# An antibody Fv against a bacterial acylphosphatase

A protein surface that mixes charged and nonpolar side chains poses a double problem: a binder must cover the greasy patches without burying unpaired charges or polar backbone groups. Here that surface belonged to a bacterial acylphosphatase, and the binder was an antibody Fv.

Target sequence: MVIRRRVVISGLVQGVAFRWYTRSKARELGLLGWVRNLANGRVEATFEGEEQNVYKMIEWCRRGPSHSRVEDLKIYEESPTGEFSDFEIRHTGGTLW

Starting Fv: VH: QVQLVQSGAEVKKPGSSVKVSCKASGGSSSIDDVSWVRQAPGQGLEWMGWIRTLVETTNYAQKFQGRVIITADESSNTAYMELNSLKSEDTAVYYCAKSQLYVTIRISYLYLNLFDIWGQGTMVTVSS VL: DIVLTQTPLSLPVSLGDQASISCRSSQSVVSSSGSSSLHWYLQKPGQSPKLLIYKVSNRYSGVPDRFSGSGSGTDFTLKISRVEAEDLGVYFCSQTTHSPRTTFGAGTKLELK

Co-folded model of the target and the binder:
């Protein structure tokens, strides 16, 4: 079953290659979507794919790469759209007001 | 127990703007995900939009796109909804609402997109 | 956008009656996990809405077991086995399954005959 989850990761998660390892792991698990840094020091990602692999990805995110420290991880349920063709690193997100 | 406390009632003239505040207090809750919902007198609930403060992202209902601005200030634990170019049809009670409800999925928690915590409502009256 | 149609819009009852309220969606609200993000709220006169039932059939904390939710796909039902005076008010269904957007039904007023 295909699902989509949005995650927001807090802690020591920028400047530790988090996005690069996230893309590598997501591609290994056959997941589509994206990952980006946020201006407030957090990391945000969208994972779309097979349910078991999406949750394996989220479990990996809770551990994070070497030299990271994940202090909190918030998960949102979203509907899969099939809009993604790859897993990519997106530009740093900021204020949308 | 988390509470959402909103600013007081307002009377406005057509063409003006209103800004309603919503402060989270109590518990461990912060102003992180807040929706705004309005209810005209004798009418149903109408979702206006949300803000996710942790990701600095907003999403507005199509009907309000271009007229509504939802913001938040994490330092004061307060969200705001501003509605511009007011018309008499905008006379309503305006609620802020959020979720603290989750389900366990394997070893993770999925926070549900619903409203188990509501502010008390703010009456906005638009009259000439 | 998903439209939620509630029937009836007004439901006159006597205390102790069984009540049944329908909510029909314009599109399937089944998520990829096989569950539907369809919820029920009660708004009593002069109060903010309160969550009753979430994800079709789950009672929120403190909600009496005389309330039950059921349904799948596009057709959902809230039942009250024995209506009490505290149950009077307006019932709304809502959905959050497709996109981050939320929609509400128009409401069903449960009132005494």
């Amino acid at each position: 079953m295909v699902i989509r989850r949005r995650v927001v990761i807090s802690g020591l998660v920028q400047g530790v290659a988090f996005r690069w390892y996230t893309r590598s792991k997501a591609r290994e698990l056959g997941l589509l979507g994206w990952v980006r840094n946020l201006a407030n020091g957090r990391v945000e990602a969208t994972f779309e794919g097979e349910e078991q692999n999406v949750y394996k990805m989220i479990e990996w995110c809770r551990r994070g790469p070497s030299h990271s420290r994940v202090e909190d991880l918030k998960i949102y349920e979203e509907s899969p759209t099939g809009e993604f063709s790859d897993f990519e690193i997106r530009h740093t997100g900021g204020t949308l007001w | 127990q988390v509470q959402l406390v909103q600013s007081g009632a307002e009377v406005k003239k057509p063409g003006s703007s209103v800004k309603v505040s919503c402060k989270a207090s109590g518990g461990s809750s912060s102003i992180d995900d807040v929706s705004w919902v309005r209810q005209a007198p004798g009418q149903g609930l109408e979702w206006m939009g949300w803000i996710r403060t942790l990701v600095e992202t907003t999403n507005y209902a199509q009907k309000f796109q271009g007229r509504v601005i939802i913001t938040a200030d994490e330092s004061s634990n307060t969200a705001y909804m501003e509605l511009n170019s007011l018309k008499s049809e905008d006379t309503a009670v305006y609620y802020c609402a959020k979720s603290q409800l989750y389900v366990t999925i394997r070893i993770s928690y999925l926070y549900l997109n619903l409203f188990d915590i509501w502010g008390q409502g703010t009456m906005v009256t638009v009259s000439s | 956008d998903i439209v939620l149609t509630q029937t009836p819009l007004s439901l006159p009852v006597s205390l102790g009656d069984q009540a049944s309220i329908s909510c029909r969606s314009s599109q399937s609200v089944v998520s990829s996990s096989g569950s539907s993000s369809l919820h029920w709220y009660l708004q009593k006169p002069g109060q903010s809405p309160k969550l009753l039932i979430y994800k079709v059939s789950n009672r929120y904390s403190g909600v009496p077991d005389r309330f039950s939710g059921s349904g799948s796909g596009t057709d959902f039902t809230l039942k009250i086995s024995r209506v009490e005076a505290e149950d009077l008010g307006v019932y709304f269904c809502s959905q959050t399954t497709h996109s981050p957007r939320t929609t509400f039904g128009a409401g069903t007023k449960l009132e005494l005959k």

All structures and binding effects came from computation rather than measurement. Residues are numbered sequentially along each chain, not by an antibody convention. Each trial was compared with the parent, the best design up to that point. The starting Fv had no reliably modelled binding mode.

## Trial 1

Heavy-chain D33L, V55E and L110A were predicted to destabilize the complex. They removed a charge from CDR-H1, added one to CDR-H2 and shortened a CDR-H3 side chain. Neither parent nor variant docked convincingly, so contacts could not explain the loss.

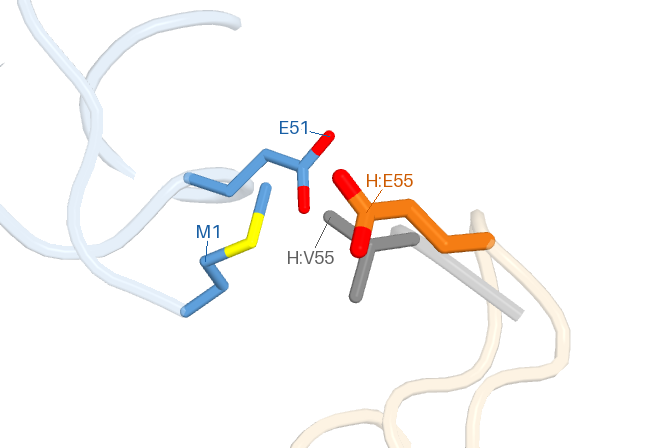
Heavy-chain V55E near target Met1 and Glu51, with the parent overlaid on the new pose (old side chain gray, new orange, target blue). These views use one predicted model apiece and draw its polar contacts as dashes; the description keeps to bonds found in a majority of the models.

## Trial 2

Destabilization was predicted for heavy-chain R52V and V55D with light-chain S32V. CDR-H2 became more negative and CDR-L1 greasier, but the binding mode remained uncertain.

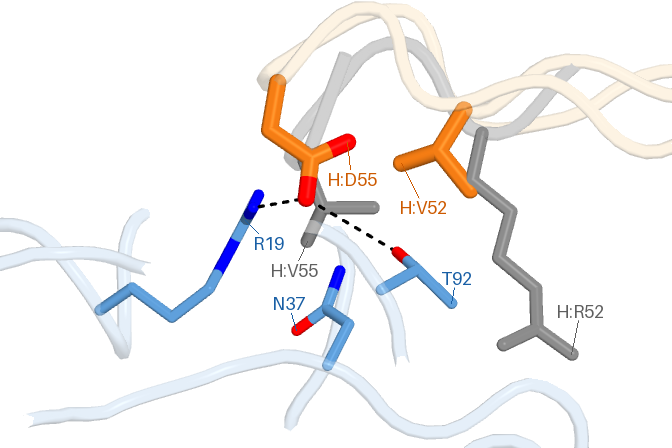
Heavy-chain V55D and R52V with target Arg19, Asn37 and Thr92, the parent overlaid on the new pose.

## Trial 3

Together, heavy-chain R52D, E56T and L110N were expected to destabilize the complex. They reversed one CDR-H2 charge, removed another and made CDR-H3 more polar, without yielding a credible interface.

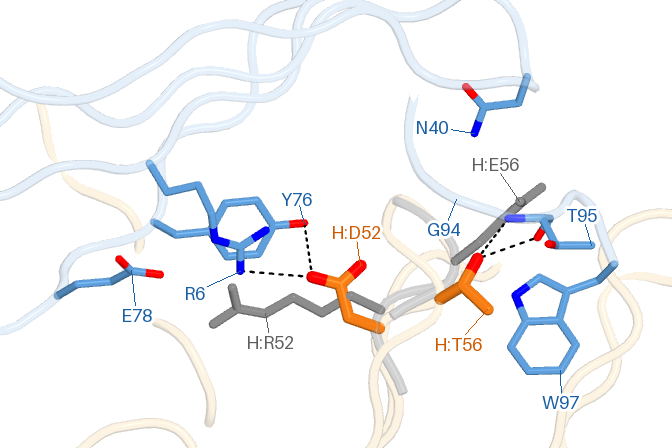
Heavy-chain E56T and R52D with target residues including Arg6, Tyr76 and Thr95.

## Trial 4

With heavy-chain R52L and S99E, the complex was predicted to be less stable. CDR-H2 lost a positive charge and CDR-H3 gained a negative one. Every replacement of heavy-chain Arg52 had so far fared poorly, though always alongside other mutations and without trustworthy contacts to say why.

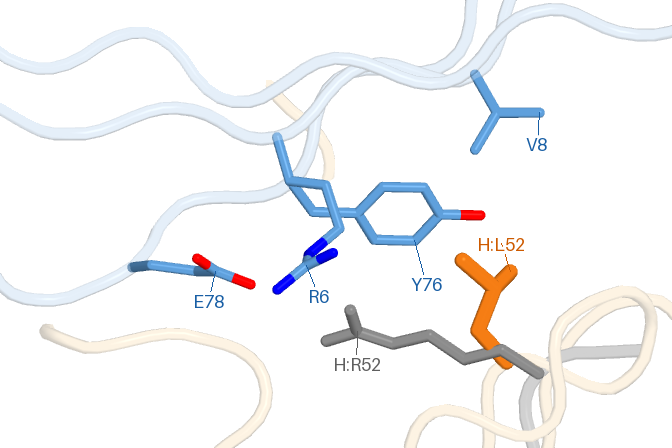
Heavy-chain R52L with target Arg6, Val8, Tyr76 and Glu78.

## Trial 5

Heavy-chain D32N and Y109S, combined with light-chain S32I, were predicted to destabilize the complex. CDR-H1 lost an acid, CDR-H3 an aromatic ring and CDR-L1 a hydroxyl. Docking stayed unresolved, and the starting Fv remained the parent.

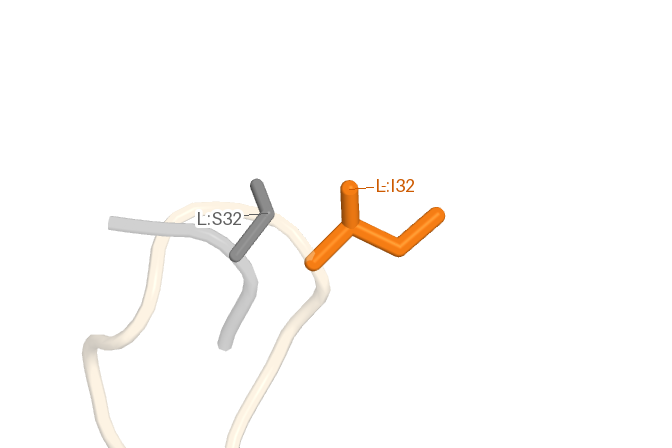
Light-chain S32I, with the parent overlaid on the new pose and no target residue near enough to draw.

## Trial 6

Heavy-chain S28N, R106P and I107G were predicted to stabilize the complex, and all were carried forward. A defined binding mode emerged. In CDR-H3, Pro106 rested against target Tyr55 and Gly107 grazed target Arg62, while Asn28 in CDR-H1 made no lasting contact.

Proline restricts the backbone and glycine permits unusual angles, so the pair may have favored a useful turn. Removing an arginine near target Arg62 may also have helped, but no mutation was tested alone.

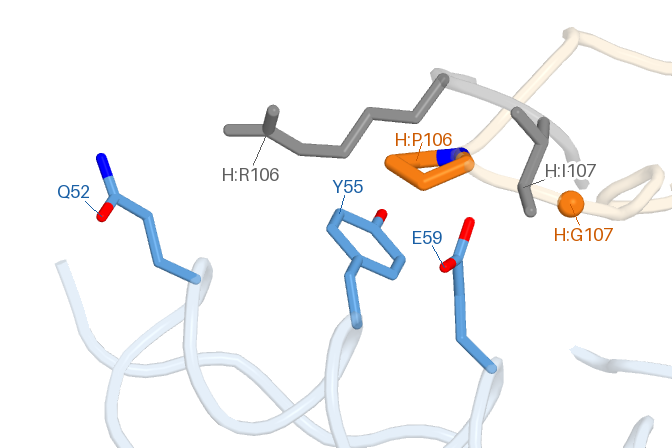
Heavy-chain R106P and I107G with target Gln52, Tyr55 and Glu59.

## Trial 7

The prediction for heavy-chain T58R, I105F and G107Y was a destabilized complex. In CDR-H3, Phe105 lost isoleucine's packing against target Tyr55, and Tyr107 only brushed target Arg62, as glycine had. Arg58 in CDR-H2 remained peripheral, skimming target Leu96 and Trp97. Heavy-chain Pro106 and Glu56 also left target Tyr55 and Thr95, respectively. The added bulk apparently disturbed packing without supplying any.

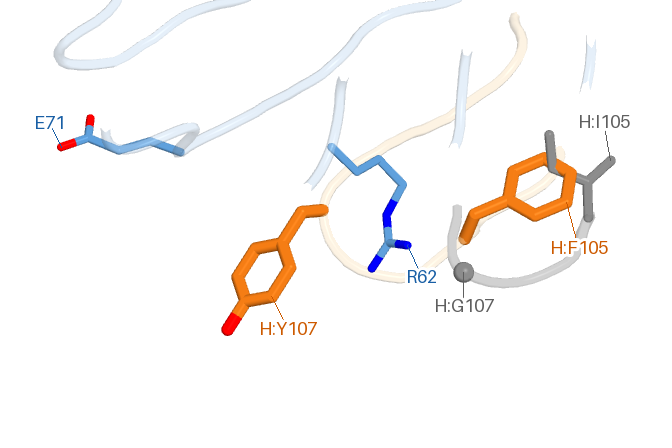
Heavy-chain G107Y and I105F with target Arg62 and Glu71, the parent overlaid on the new pose.

## Trial 8

Heavy-chain P106N and Y111W with light-chain K55R were computed to destabilize the complex. Heavy-chain Asn106 still lay against target Tyr55, and Trp111 retained both the packing on target Lys74 and the backbone hydrogen bond to target Ile75. However, the CDR-L2 salt bridge from Lys55 to target Glu77 vanished, as did heavy-chain Glu56's contact with target Thr95. The lost ion pair was a plausible cause: arginine kept the charge but differs in reach and shape.

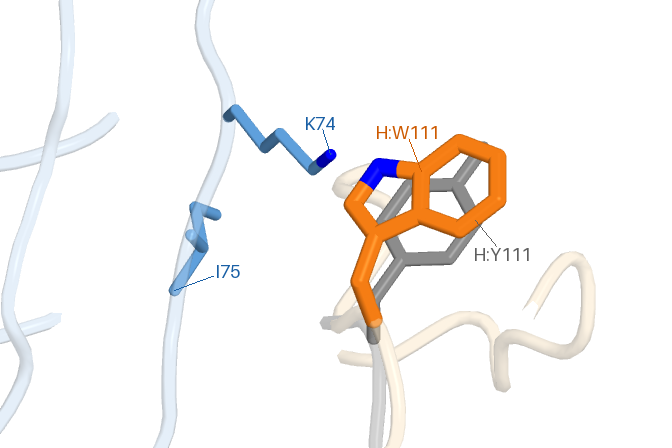
Heavy-chain Y111W with target Lys74 and Ile75.

## Trial 9

Heavy-chain S108V and light-chain S31T were predicted to stabilize the complex greatly, giving a new parent. In CDR-H3, Ser108 had only skirted target Leu73 and Ile75; valine packed against both and against target Arg62. Heavy-chain Gly107 gained a backbone hydrogen bond with target Leu73, Pro106 hydrogen-bonded through its backbone to target Arg62, and Leu101 settled against target Lys74. Contacts with target Tyr55 and Thr95 were given up.

Valine is nonpolar and favors extended backbone, which suits a hydrophobic patch beside a target strand. Light-chain Thr31 lost serine's faint contact with target Glu77, so valine was the likelier contributor, though it was not isolated.

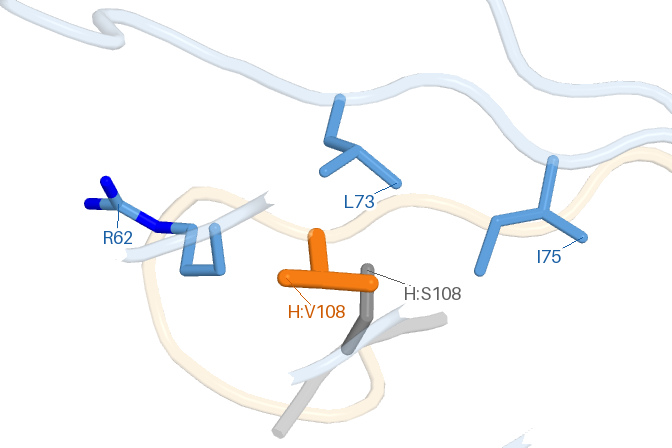
Heavy-chain S108V with target Arg62, Leu73 and Ile75.

## Trial 10

Severe destabilization was predicted for heavy-chain Y111I and L112R, and the binding mode became uncertain. In the parent's CDR-H3, Tyr111 had packed against target Lys74 and Tyr76 and paired its backbone with target Ile75, while Leu112 grazed target Glu77. Altered packing or the new charge could have been responsible; a nearby acid was evidently no guarantee that arginine would help.

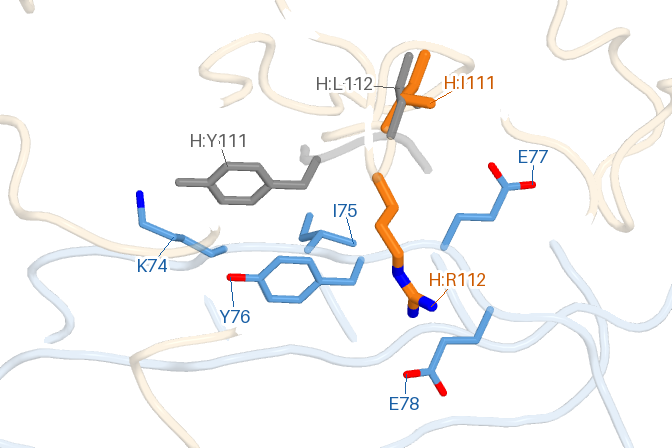
Heavy-chain Y111I and L112R beside target Lys74 through Glu78.

## Trial 11

On its own, heavy-chain T104I was predicted to stabilize the complex, and it was retained. Threonine at this CDR-H3 position had made no persistent contact, whereas isoleucine lightly touched target Ile75. It may have extended the nonpolar cover or steadied the loop, since so small a contact hardly explained the gain.

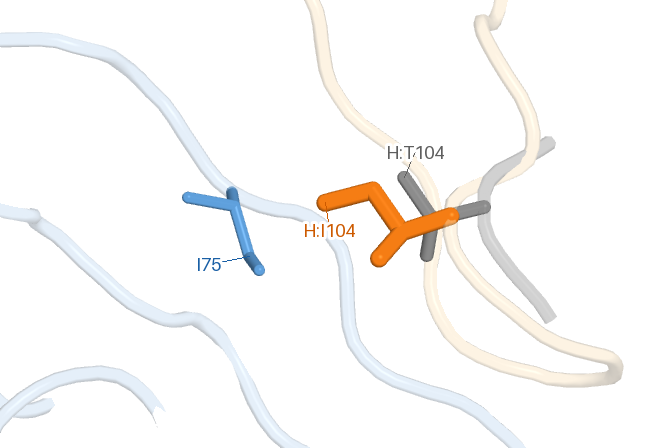
Heavy-chain T104I with target Ile75.

## Trial 12

Heavy-chain L101P, I104V and G107R, all in CDR-H3, were expected to destabilize the complex. Arg107 kept the backbone bond to target Leu73, packed against target Glu71 and Asp72 and hydrogen-bonded to the backbone of target Val70, but brought its charge close to target Arg62. Heavy-chain Pro101 and Val104 lost their predecessors' contacts with target Lys74 and Ile75, and heavy-chain Leu54 left target Val8.

Heavy-chain Ile105 and Leu112 gained packing on target Arg62 and Glu77, respectively. Repulsion and lost nonpolar contacts probably outweighed these additions.

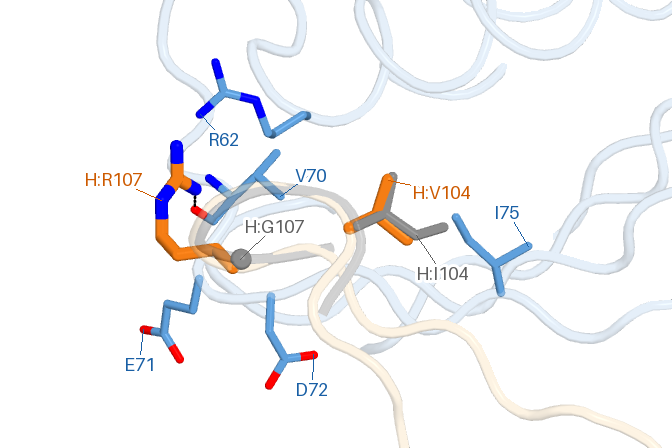
Heavy-chain G107R and I104V with target Arg62, Val70, Glu71, Asp72 and Ile75.

## Trial 13

The single heavy-chain mutation Y109K was predicted to destabilize the complex sharply, leaving no dependable binding mode. Tyr109 in CDR-H3 had packed against target Asp72 and Lys74 while its backbone hydrogen-bonded to target Leu73 and Ile75. Lysine could in principle pair with the aspartate, but it removed a broad ring and risked repulsion from target Lys74. The backbone pairing apparently depended on a suitable side chain.

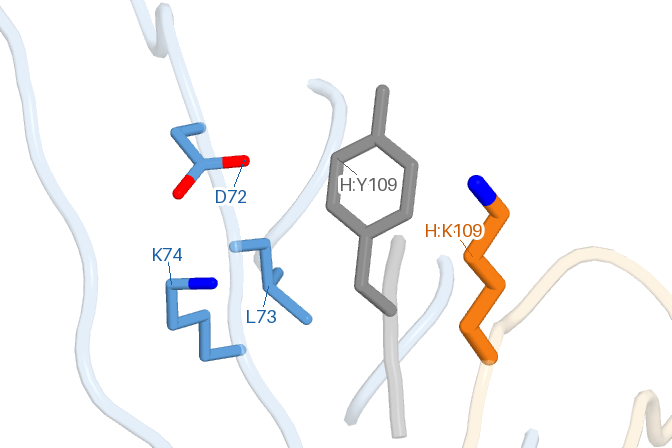
Heavy-chain Y109K with target Asp72, Leu73 and Lys74.

## Trial 14

Heavy-chain Y111L with light-chain V30N was predicted to leave stability essentially unchanged, and the parent was kept. Heavy-chain Leu111 preserved tyrosine's packing on target Lys74 and Tyr76 and its backbone bond to target Ile75. In CDR-L1, Asn30 brushed target Ser79, where valine had made no steady contact.

Three other contacts appeared without net benefit: heavy-chain Glu56 with target Thr95, heavy-chain Glu74 with target Arg42, and light-chain Ser32 with target Pro80. An aromatic ring thus seemed dispensable at heavy-chain position 111.

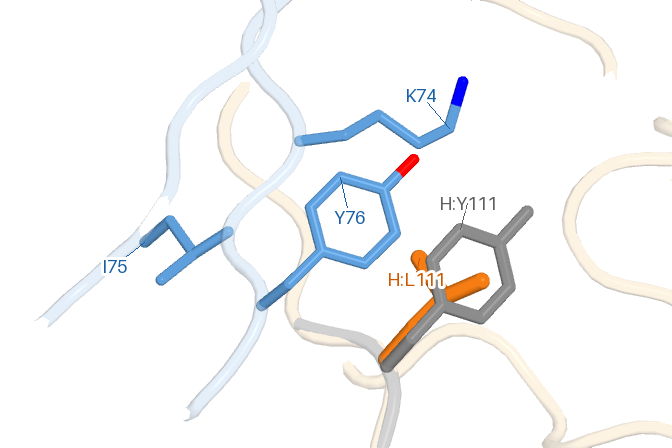
Heavy-chain Y111L with target Lys74, Ile75 and Tyr76.

## Trial 15

For heavy-chain R52V and L101D with light-chain S33V, the predicted destabilization was large, and the Fv no longer docked reliably. Heavy-chain Arg52 had packed against target Tyr76 and Leu101 against target Lys74, while light-chain Ser33 only grazed target Met1. Valine lacks arginine's reach, and aspartate, despite complementing lysine's charge, cannot cover its hydrocarbon stem as leucine can. Either loss could have mattered.

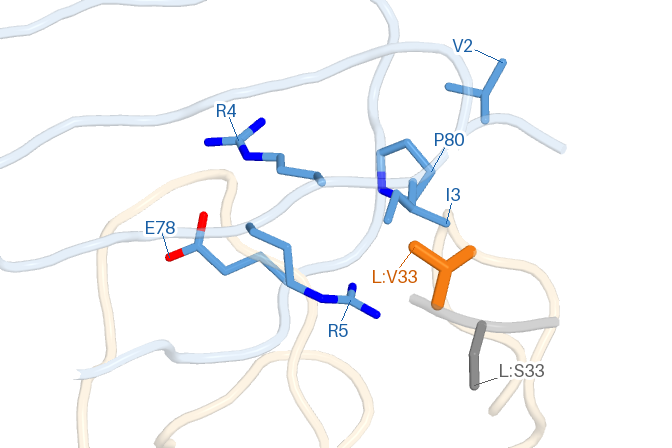
Light-chain S33V with target residues including Val2, Arg4 and Pro80, the variant overlaid on the parent's pose.

## Trial 16

Heavy-chain G107I and V108S were predicted to destabilize the complex greatly. Both restored starting residues, and the defined binding mode disappeared. In the parent's CDR-H3, Gly107 had paired its backbone with target Leu73, and Val108 had covered target Arg62, Leu73 and Ile75. The result supported the value of this pair without separating their contributions.

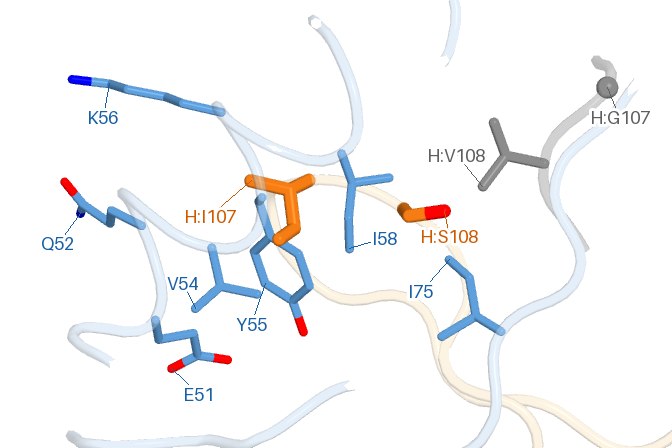
Heavy-chain G107I and V108S with target residues including Tyr55, Ile58 and Ile75, the variant overlaid on the parent's pose.

## The resulting design

The best design came from trial 11 and carried heavy-chain S28N, T104I, R106P, I107G and S108V, plus light-chain S31T. Its interface was modelled with confidence, and its complex was predicted to be far more stable than that of the starting Fv.

Final Fv: VH: QVQLVQSGAEVKKPGSSVKVSCKASGGNSSIDDVSWVRQAPGQGLEWMGWIRTLVETTNYAQKFQGRVIITADESSNTAYMELNSLKSEDTAVYYCAKSQLYVIIPGVYLYLNLFDIWGQGTMVTVSS VL: DIVLTQTPLSLPVSLGDQASISCRSSQSVVTSSGSSSLHWYLQKPGQSPKLLIYKVSNRYSGVPDRFSGSGSGTDFTLKISRVEAEDLGVYFCSQTTHSPRTTFGAGTKLELK

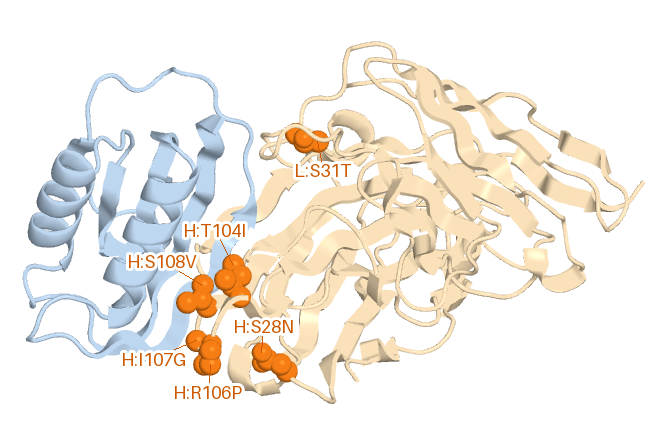
The final complex, with the target pale blue, the binder pale orange and side chains that differ from the start as orange spheres.

## What the target wants from a binder

The predictions favored a CDR-H3 lying along the target strand from Asp72 to Tyr76, with heavy-chain residues 107, 109 and 111 forming backbone hydrogen bonds to target Leu73 and Ile75. On the heavy chain, they preferred a Pro106–Gly107 pair near target Arg62, nonpolar Val108, Leu110 and Ile104 around target Ile75, tyrosine at 109, and tyrosine or leucine at 111. Heavy-chain Leu101 added cover over target Lys74.

Around this core, heavy-chain Asp33 and Arg52 packed against target Tyr76, and Leu54 and Val55 against target Val8 and its neighbors. Modelled salt bridges joined heavy-chain Asp32 to target Lys74 and light-chain Lys55 to target Glu77, although none of these outer residues was tested alone.

The predictions argued most directly against lysine at heavy-chain 109. Combined mutations also cautioned against bulk at heavy-chain 107, serine at 108, positive charge beside target Arg62, and trading established packing for a possible ion pair.